# Variants of a minibinder against malonate decarboxylase holo-[acyl-carrier-protein] synthase

Target, the synthase from Bacillales: MELNPHDLLEINSAGDLISYTPMPDWVEASIAKAPFVVVRRYRAEKGLAAVGVRGSERSERFAAFLPVDSIISRITPEQLAQEKGWRGHSKNIFHCLEQVSSVMDCFSLEWGPAGGVGFELASGKETVTEKSDIDIVIRYSKKFTTSFAKEIEKQLNRQPIRIDVQVETTEGVFSLSEYASVELKTILMRTIDGPFLKEVHSI

Starting binder, 73 residues: MYEELTPEEREEFDEEARKLLASFAKYARDNGEPVEDPDDVLERFKNNQYDAEESNSDRLALQVYEDFVRRKQ

Here is the predicted structure of the unmutated complex.
């Protein structure tokens, strides 16, 4: 099974996790409330997935590993975008996500919600607040020039809620807004080997 | 290293470094990973207490510094 960063994996319990550091007390409670973990961009041994556990607080993040045999289900950002589960919700952030979906369709982008919004859509547990950003993943393609990125950013900036877009490439991930700004000739790319500054023209 | 920068250069570096470290922290948070406070990372860097082999954030801070110095030559 090929797993990608931002995929959500359903597990049975916190006992399924393998940790090389002491597991915080909040992890068990978090998994009990919403039994999903996030695939991380990190190397794992054969038969394991590198995963992260989200707690209720922004500071509550825990890195662990998960045996692939313990995966109950896998939910991708693209699946969440196809299902459009936000349409049944009354929260303002989900009305905004509908507008984001329209922008993505206009540009023919392969995309999906991630972060807190993606987590709430997948788990059914209320996670987002009035202050939450909308986190989006887009798949890189050859049409991604800086001019293309600027046009997407312009359309998304019309929304009243901050929309954070990550562009996934075969090498790693970069921020759409950083790529669109180009005030610096370099941007941050996060790869399996860690973060690197990359020249914009090399992407 | 940091001490060799002029006061104006230090201010410019701090601003640029804080932005990139915050961007990296956001990636980590979105992926369910532990998040380091950009101010704590920058403090370690300024005090020569960073470890680029053990911390990705420290490695990024060093890369930002090296890129900054290169652009000033």
């Amino acid at each position: 099974m090929e797993l990608n960063p931002h995929d959500l994996l359903e597990i049975n319990s916190a006992g399924d996790l393998i940790s090389y550091t002491p597991m915080p007390d909040w992890v068990e409670a978090s998994i009990a409330k919403a039994p999903f973990v996030v695939v991380r961009r990190y190397r794992a041994e054969k038969g394991l997935a590198a995963v992260g556990v989200r707690g209720s607080e922004r500071s509550e993040r825990f890195a662990a590993f998960l045996p692939v045999d313990s995966i109950i289900s896998r939910i991708t950002p693209e699946q969440l975008a196809q299902e459009k589960g936000w349409r049944g919700h009354s929260k303002n952030i989900f009305h905004c996500l509908e507008q984001v979906s329209s922008v993505m369709d206009c540009f023919s982008l392969e995309w999906g919600p991630a972060g807190g919004v993606g987590f709430e859509l997948a788990s059914g547990k209320e996670t987002v607040t009035e202050k939450s950003d909308i986190d989006i993943v887009i798949r890189y393609s050859k049409k991604f020039t800086t001019s293309f990125a600027k046009e997407i950013e312009k359309q998304l900036n019309r929304q009243p809620i901050r929309i954070d877009v990550q562009v996934e490439t075969t090498e790693g991930v970069f921020s759409l807004s950083e790529y669109a700004s180009v005030e610096l000739k370099t941007i941050l790319m996060r790869t399996i080997d860690g973060p690197f500054l990359k020249e914009v023209h090399s992407i | 290293m940091y001490e060799e920068l002029t006061p104006e250069e230090r201010e410019e570096f701090d601003e640029e470094a804080r932005k990139l470290l915050a961007s990296f922290a956001k990636y980590a948070r979105d992926n369910g990973e532990p998040v380091e406070d950009p101010d704590d990372v920058l403090e370690r860097f300024k005090n020569n207490q960073y470890d680029a082999e053990e911390s990705n954030s420290d490695r990024l801070a060093l890369q930002v510094y090296e890129d900054f110095v290169r652009r000033k030559q």

The site consists mostly of target strands, where a hydrophobic patch (L188, P195, L197) is accompanied by acidic residues (D135, D164, E178) and arginines (R40, R61, R190). Binder helix 1 presents F24 and Y27 to target L188 and R190, the following loop reaches target R40, and helix 3 lies along target residues 193 to 197. All structures and outcomes here are computed, without experimental confirmation. Each round mutates the current lead, initially the starting binder.

## Round 1: V64->A

The V64->A variant is predicted to underperform the starting binder, which is kept. Either side chain on helix 3 only grazes target L197, but the pose shifts. Binder F24 leaves target L188 and R190, and binder S23 loses its hydrogen bond to target E178, although binder L20 and L60 gain packing. Valine may help hold the helices in position.

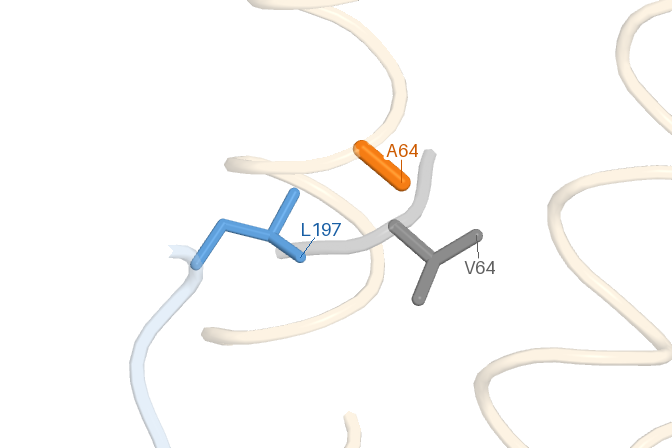
V64->A beside target L197, with the old side chain gray, the new one orange and target residues blue. Here and below, any dashes link polar atoms that lie close in one sampled model; a bond that most other predictions lack is treated as absent in the text.

## Round 2: V35->P

According to the structural model, V35->P increases binding, and it is carried forward. Neither loop residue makes a lasting target contact. Nearby, however, binder G32 gains a backbone hydrogen bond with target F62, and binder P34 meets target R61. Proline restricts the backbone and may favor a loop shape that fits the target.

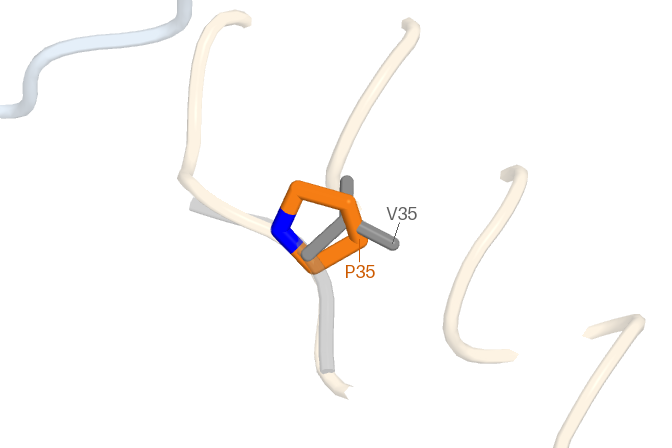
V35->P, with no target residue near enough to draw.

## Round 3: S23->R/E54->D

With S23->R/E54->D, the binder is expected to grip the target worse, so the pair is dropped. On helix 1, R23 replaces serine's hydrogen bond to target E178 with a salt bridge and packing. Binder loop position 54 has no stable contact either way, and binder G32 loses its bond to target F62. The two mutations' effects cannot be separated.

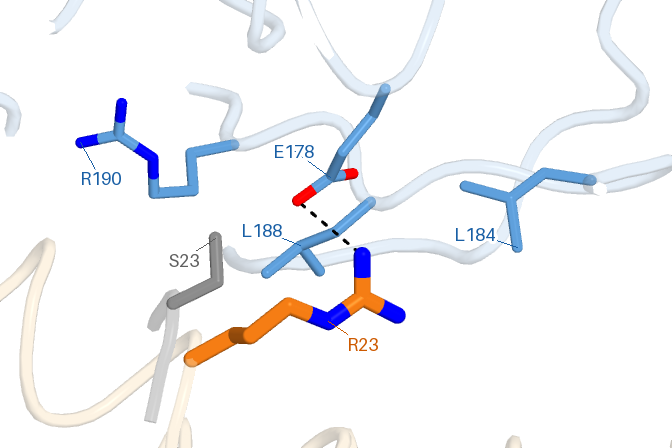
S23->R among target E178, L184, L188 and R190.

## Round 4: Y27->A/R29->K

On assessment, Y27->A/R29->K is predicted to underperform the current lead and is discarded. On helix 1, A27 still touches target R190 but no longer reaches Q166, while K29 holds on to target R61 but stops packing against R58. Binder G32 also loses its backbone bond. Removing the aromatic ring is a plausible cost, though it is not tested alone.

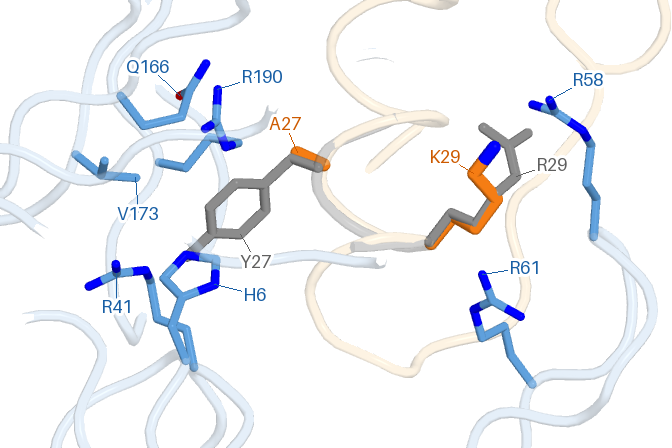
Y27->A/R29->K with target residues including R58, R61, Q166 and R190.

## Round 5: N56->D

In the model, N56->D leaves binding essentially unaffected, and the current lead stands. Both side chains on helix 3 rest against target P195, suggesting that size matters more here than charge. The bond from binder G32 to target F62 disappears without evident cost.

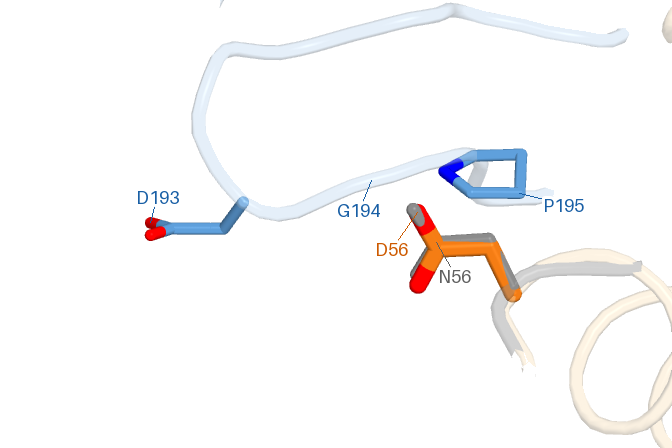
N56->D beside target D193, G194 and P195.

## Round 6: L20->R

With L20->R, the binder is predicted to grip better and becomes the current lead. Leucine on helix 1 only brushes target E178, L188 and L197. Arginine forms a salt bridge with target E178, hydrogen bonds to the side chain and backbone of T186, and packs against L197. Its reach and polar tip apparently outweigh the hydrogen bonds lost at binder S23 and G32.

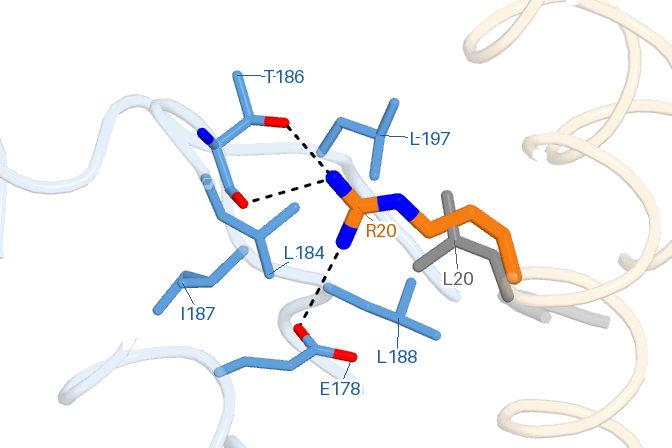
L20->R with target residues including E178, T186 and L197.

## Round 7: Y27->W

The Y27->W variant is computed to perform like the current lead, so tyrosine stays. Tyrosine hydrogen bonds to target R41 and packs against V173 and R190, whereas tryptophan lies against target R41 and R190. The larger ring seems to trade contacts without a net gain.

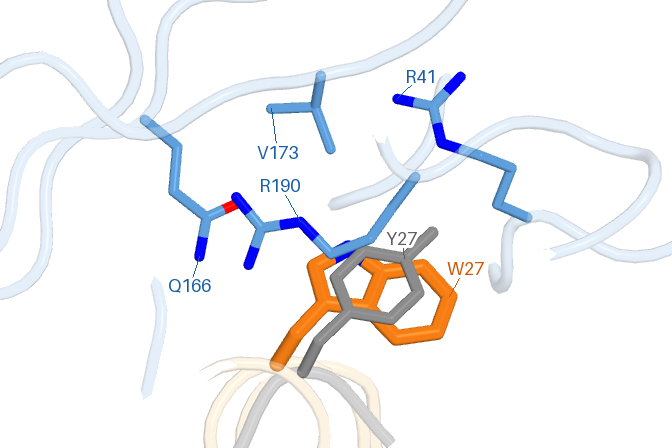
Y27->W among target R41, Q166, V173 and R190.

## Round 8: E33->Y

According to the model, E33->Y decreases binding, and it is not retained. The loop glutamate packs against target R40 and forms a salt bridge with it. Tyrosine instead bonds to the backbone of target R41 and touches Y42. Binder R59 and L60 gain contacts, but these apparently do not repay the lost charge pair.

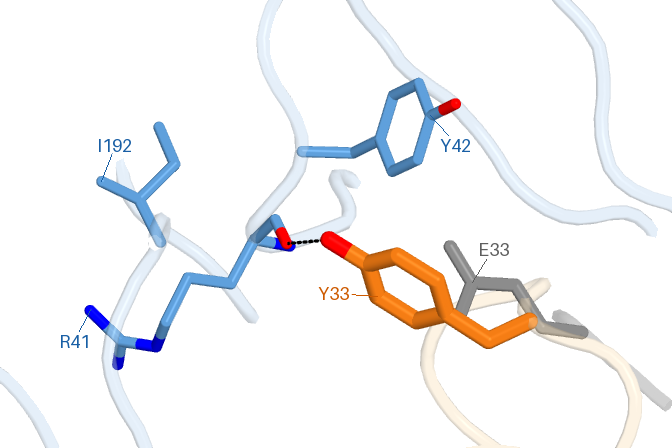
E33->Y near target R41, Y42 and I192, with the old binder superimposed on the new pose.

## Round 9: L60->F

With L60->F, the modelled grip is worse, and leucine is kept. Leucine on helix 3 already covers target L188 and L197, and phenylalanine adds P195. Binder S23, Y27 and D67 also gain contacts, but binder R20 loses its salt bridge to target E178. The bulkier ring may disturb the fit around the hydrophobic patch.

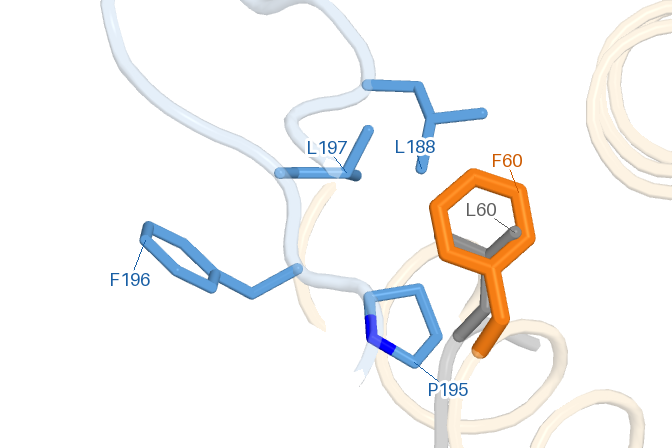
L60->F against target L188, P195, F196 and L197.

## Round 10: D30->H

The D30->H variant is predicted to match the current lead and is not adopted. Aspartate on helix 1 sits near the like charges of target D135 and D164, whereas histidine packs against target D135 and hydrogen bonds to it. Binder K26 loses its salt bridge to that same residue, which may cancel the benefit.

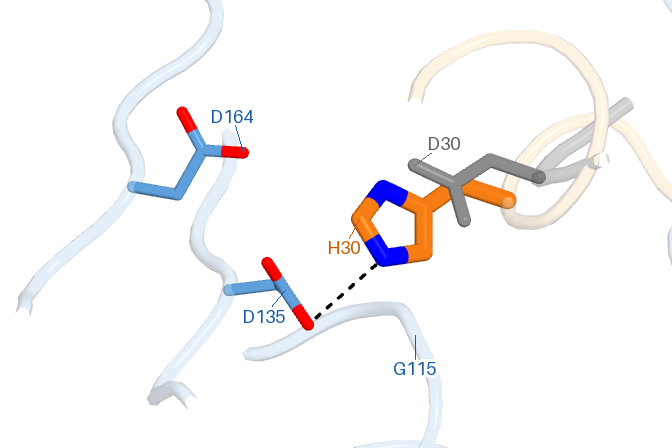
D30->H near target G115, D135 and D164.

## Round 11: R20->Y/S23->V

The model finds binding about unchanged by R20->Y/S23->V, and neither mutation is kept. Binder Y20 gives up the bonds to the target E178 and T186 side chains, but keeps the T186 backbone bond and lies against I187, L188 and L197. Binder V23 exchanges a hydrogen bond to target R190 for contact with L188. Added packing, together with gains at binder Y27, D30 and L60, may offset the polar losses.

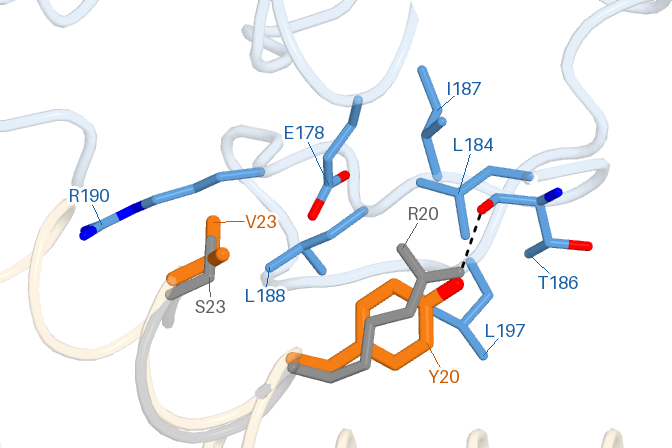
R20->Y/S23->V with target residues including E178, T186, L188 and R190.

## Round 12: R29->Q

On assessment, R29->Q is expected to perform like the current lead, which is retained. Glutamine removes a positive charge near target R58, bonds to that residue's backbone and preserves the contacts with target R61. The contacts do not explain why this brings no gain.

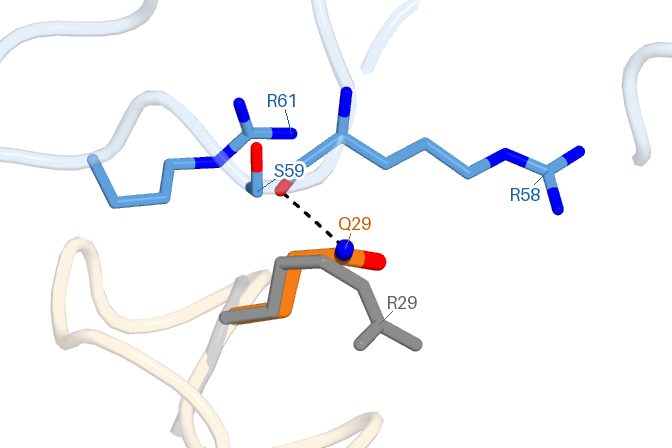
R29->Q beside target R58, S59 and R61.

## Round 13: Y27->F

According to the structural model, Y27->F increases binding, and it joins the current lead. Without its hydroxyl, the ring loses the hydrogen bond to target R41 but adds Q166, F174 and L188 to its packing against V173 and R190. Binder D30 gains a hydrogen bond to target Q166, and binder L60 reaches target P195. Phenylalanine probably settles into this partly hydrophobic surface better than tyrosine or tryptophan.

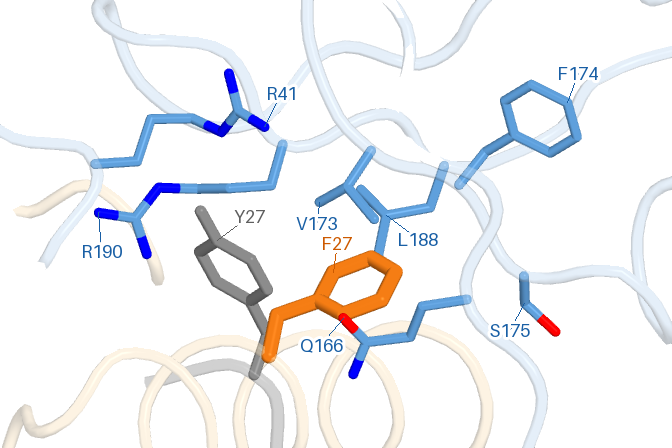
Y27->F with target residues including Q166, V173, F174, L188 and R190.

## Round 14: D67->Y

With D67->Y, the predicted grip is about the same, so aspartate stays. Tyrosine on helix 3 keeps the contact with target L197 and adds T186, while binder L60 leaves target P195. These changes may balance out.

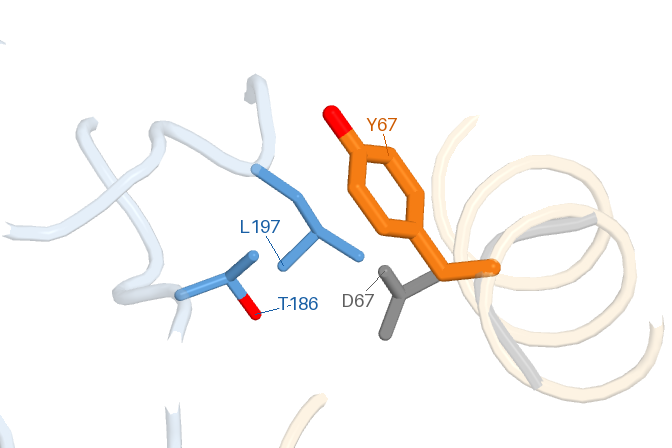
D67->Y beside target T186 and L197.

## Round 15: R70->S

The R70->S variant is computed to perform like the current lead and is not carried forward. Arginine on helix 3 forms a salt bridge with target E199, whereas serine makes no persistent contact. That bridge seems to contribute little, as is common for exposed charge pairs.

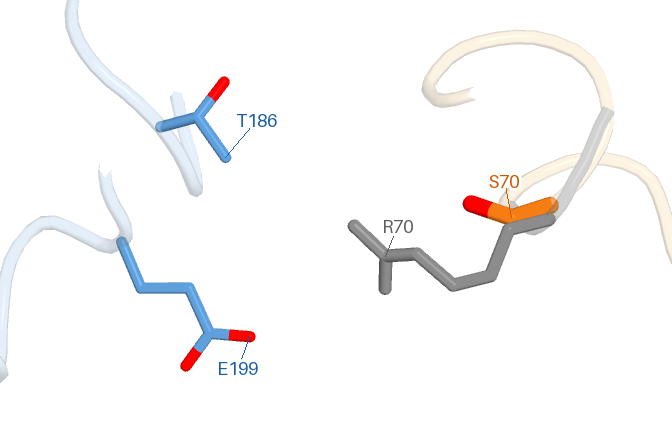
R70->S near target T186 and E199.

## Round 16: S23->R/G32->F

In the model, S23->R/G32->F increases binding, and both mutations are kept. Binder S23 only skims target E178 and L188. R23 pairs with target D164, hydrogen bonds to S175 and packs against S175 and L188, despite the nearby charge of target R162.

In the binder loop, F32 turns glycine's glancing contacts into packing against target V38, R40, G52, V53, R54 and R61. Binder N31 gains a backbone hydrogen bond to target R40, while binder E33, P34 and Q63 lose some packing. The ring plausibly fills space that glycine leaves empty, but neither mutation can be credited alone.

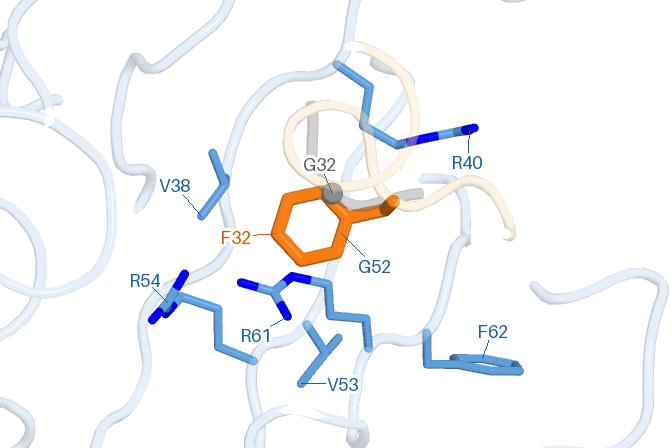
G32->F with target residues including V38, R40, G52, V53, R54 and R61.

## The final design

The best design carries L20->R/S23->R/Y27->F/G32->F/V35->P. It is predicted to bind far better than the starting binder, with a confidently modelled interface.

Final sequence: MYEELTPEEREEFDEEARKRLARFAKFARDNFEPPEDPDDVLERFKNNQYDAEESNSDRLALQVYEDFVRRKQ

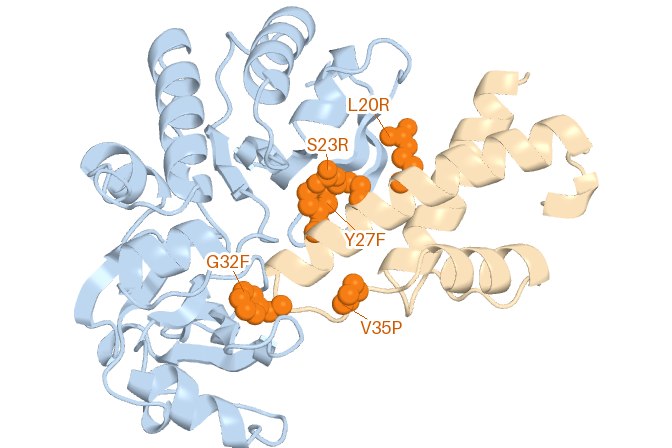
The final complex, with the target pale blue, the binder pale orange and side chains that differ from the start as orange spheres.

## What this target wants from a binder

The predictions favor a hydrophobic center, with binder F24, F27 and L60 around target L188. Phenylalanine is the best residue tried at binder position 27. Binder position 20 suits a long side chain that can bond to the backbone of target T186, such as arginine, which also pairs with target E178.

In the binder loop, the predictions favor proline at 35 and glutamate at 33, opposite target R40. Binder F32 and R23 are favored together, although R23 paired with D54 is not. The substitutions tried singly at binder positions 29, 30, 56, 67 and 70 make little predicted difference.

The changes to avoid are enlarging binder L60 to phenylalanine, shrinking V64 to alanine, replacing E33 with tyrosine, and combining alanine at 27 with lysine at 29.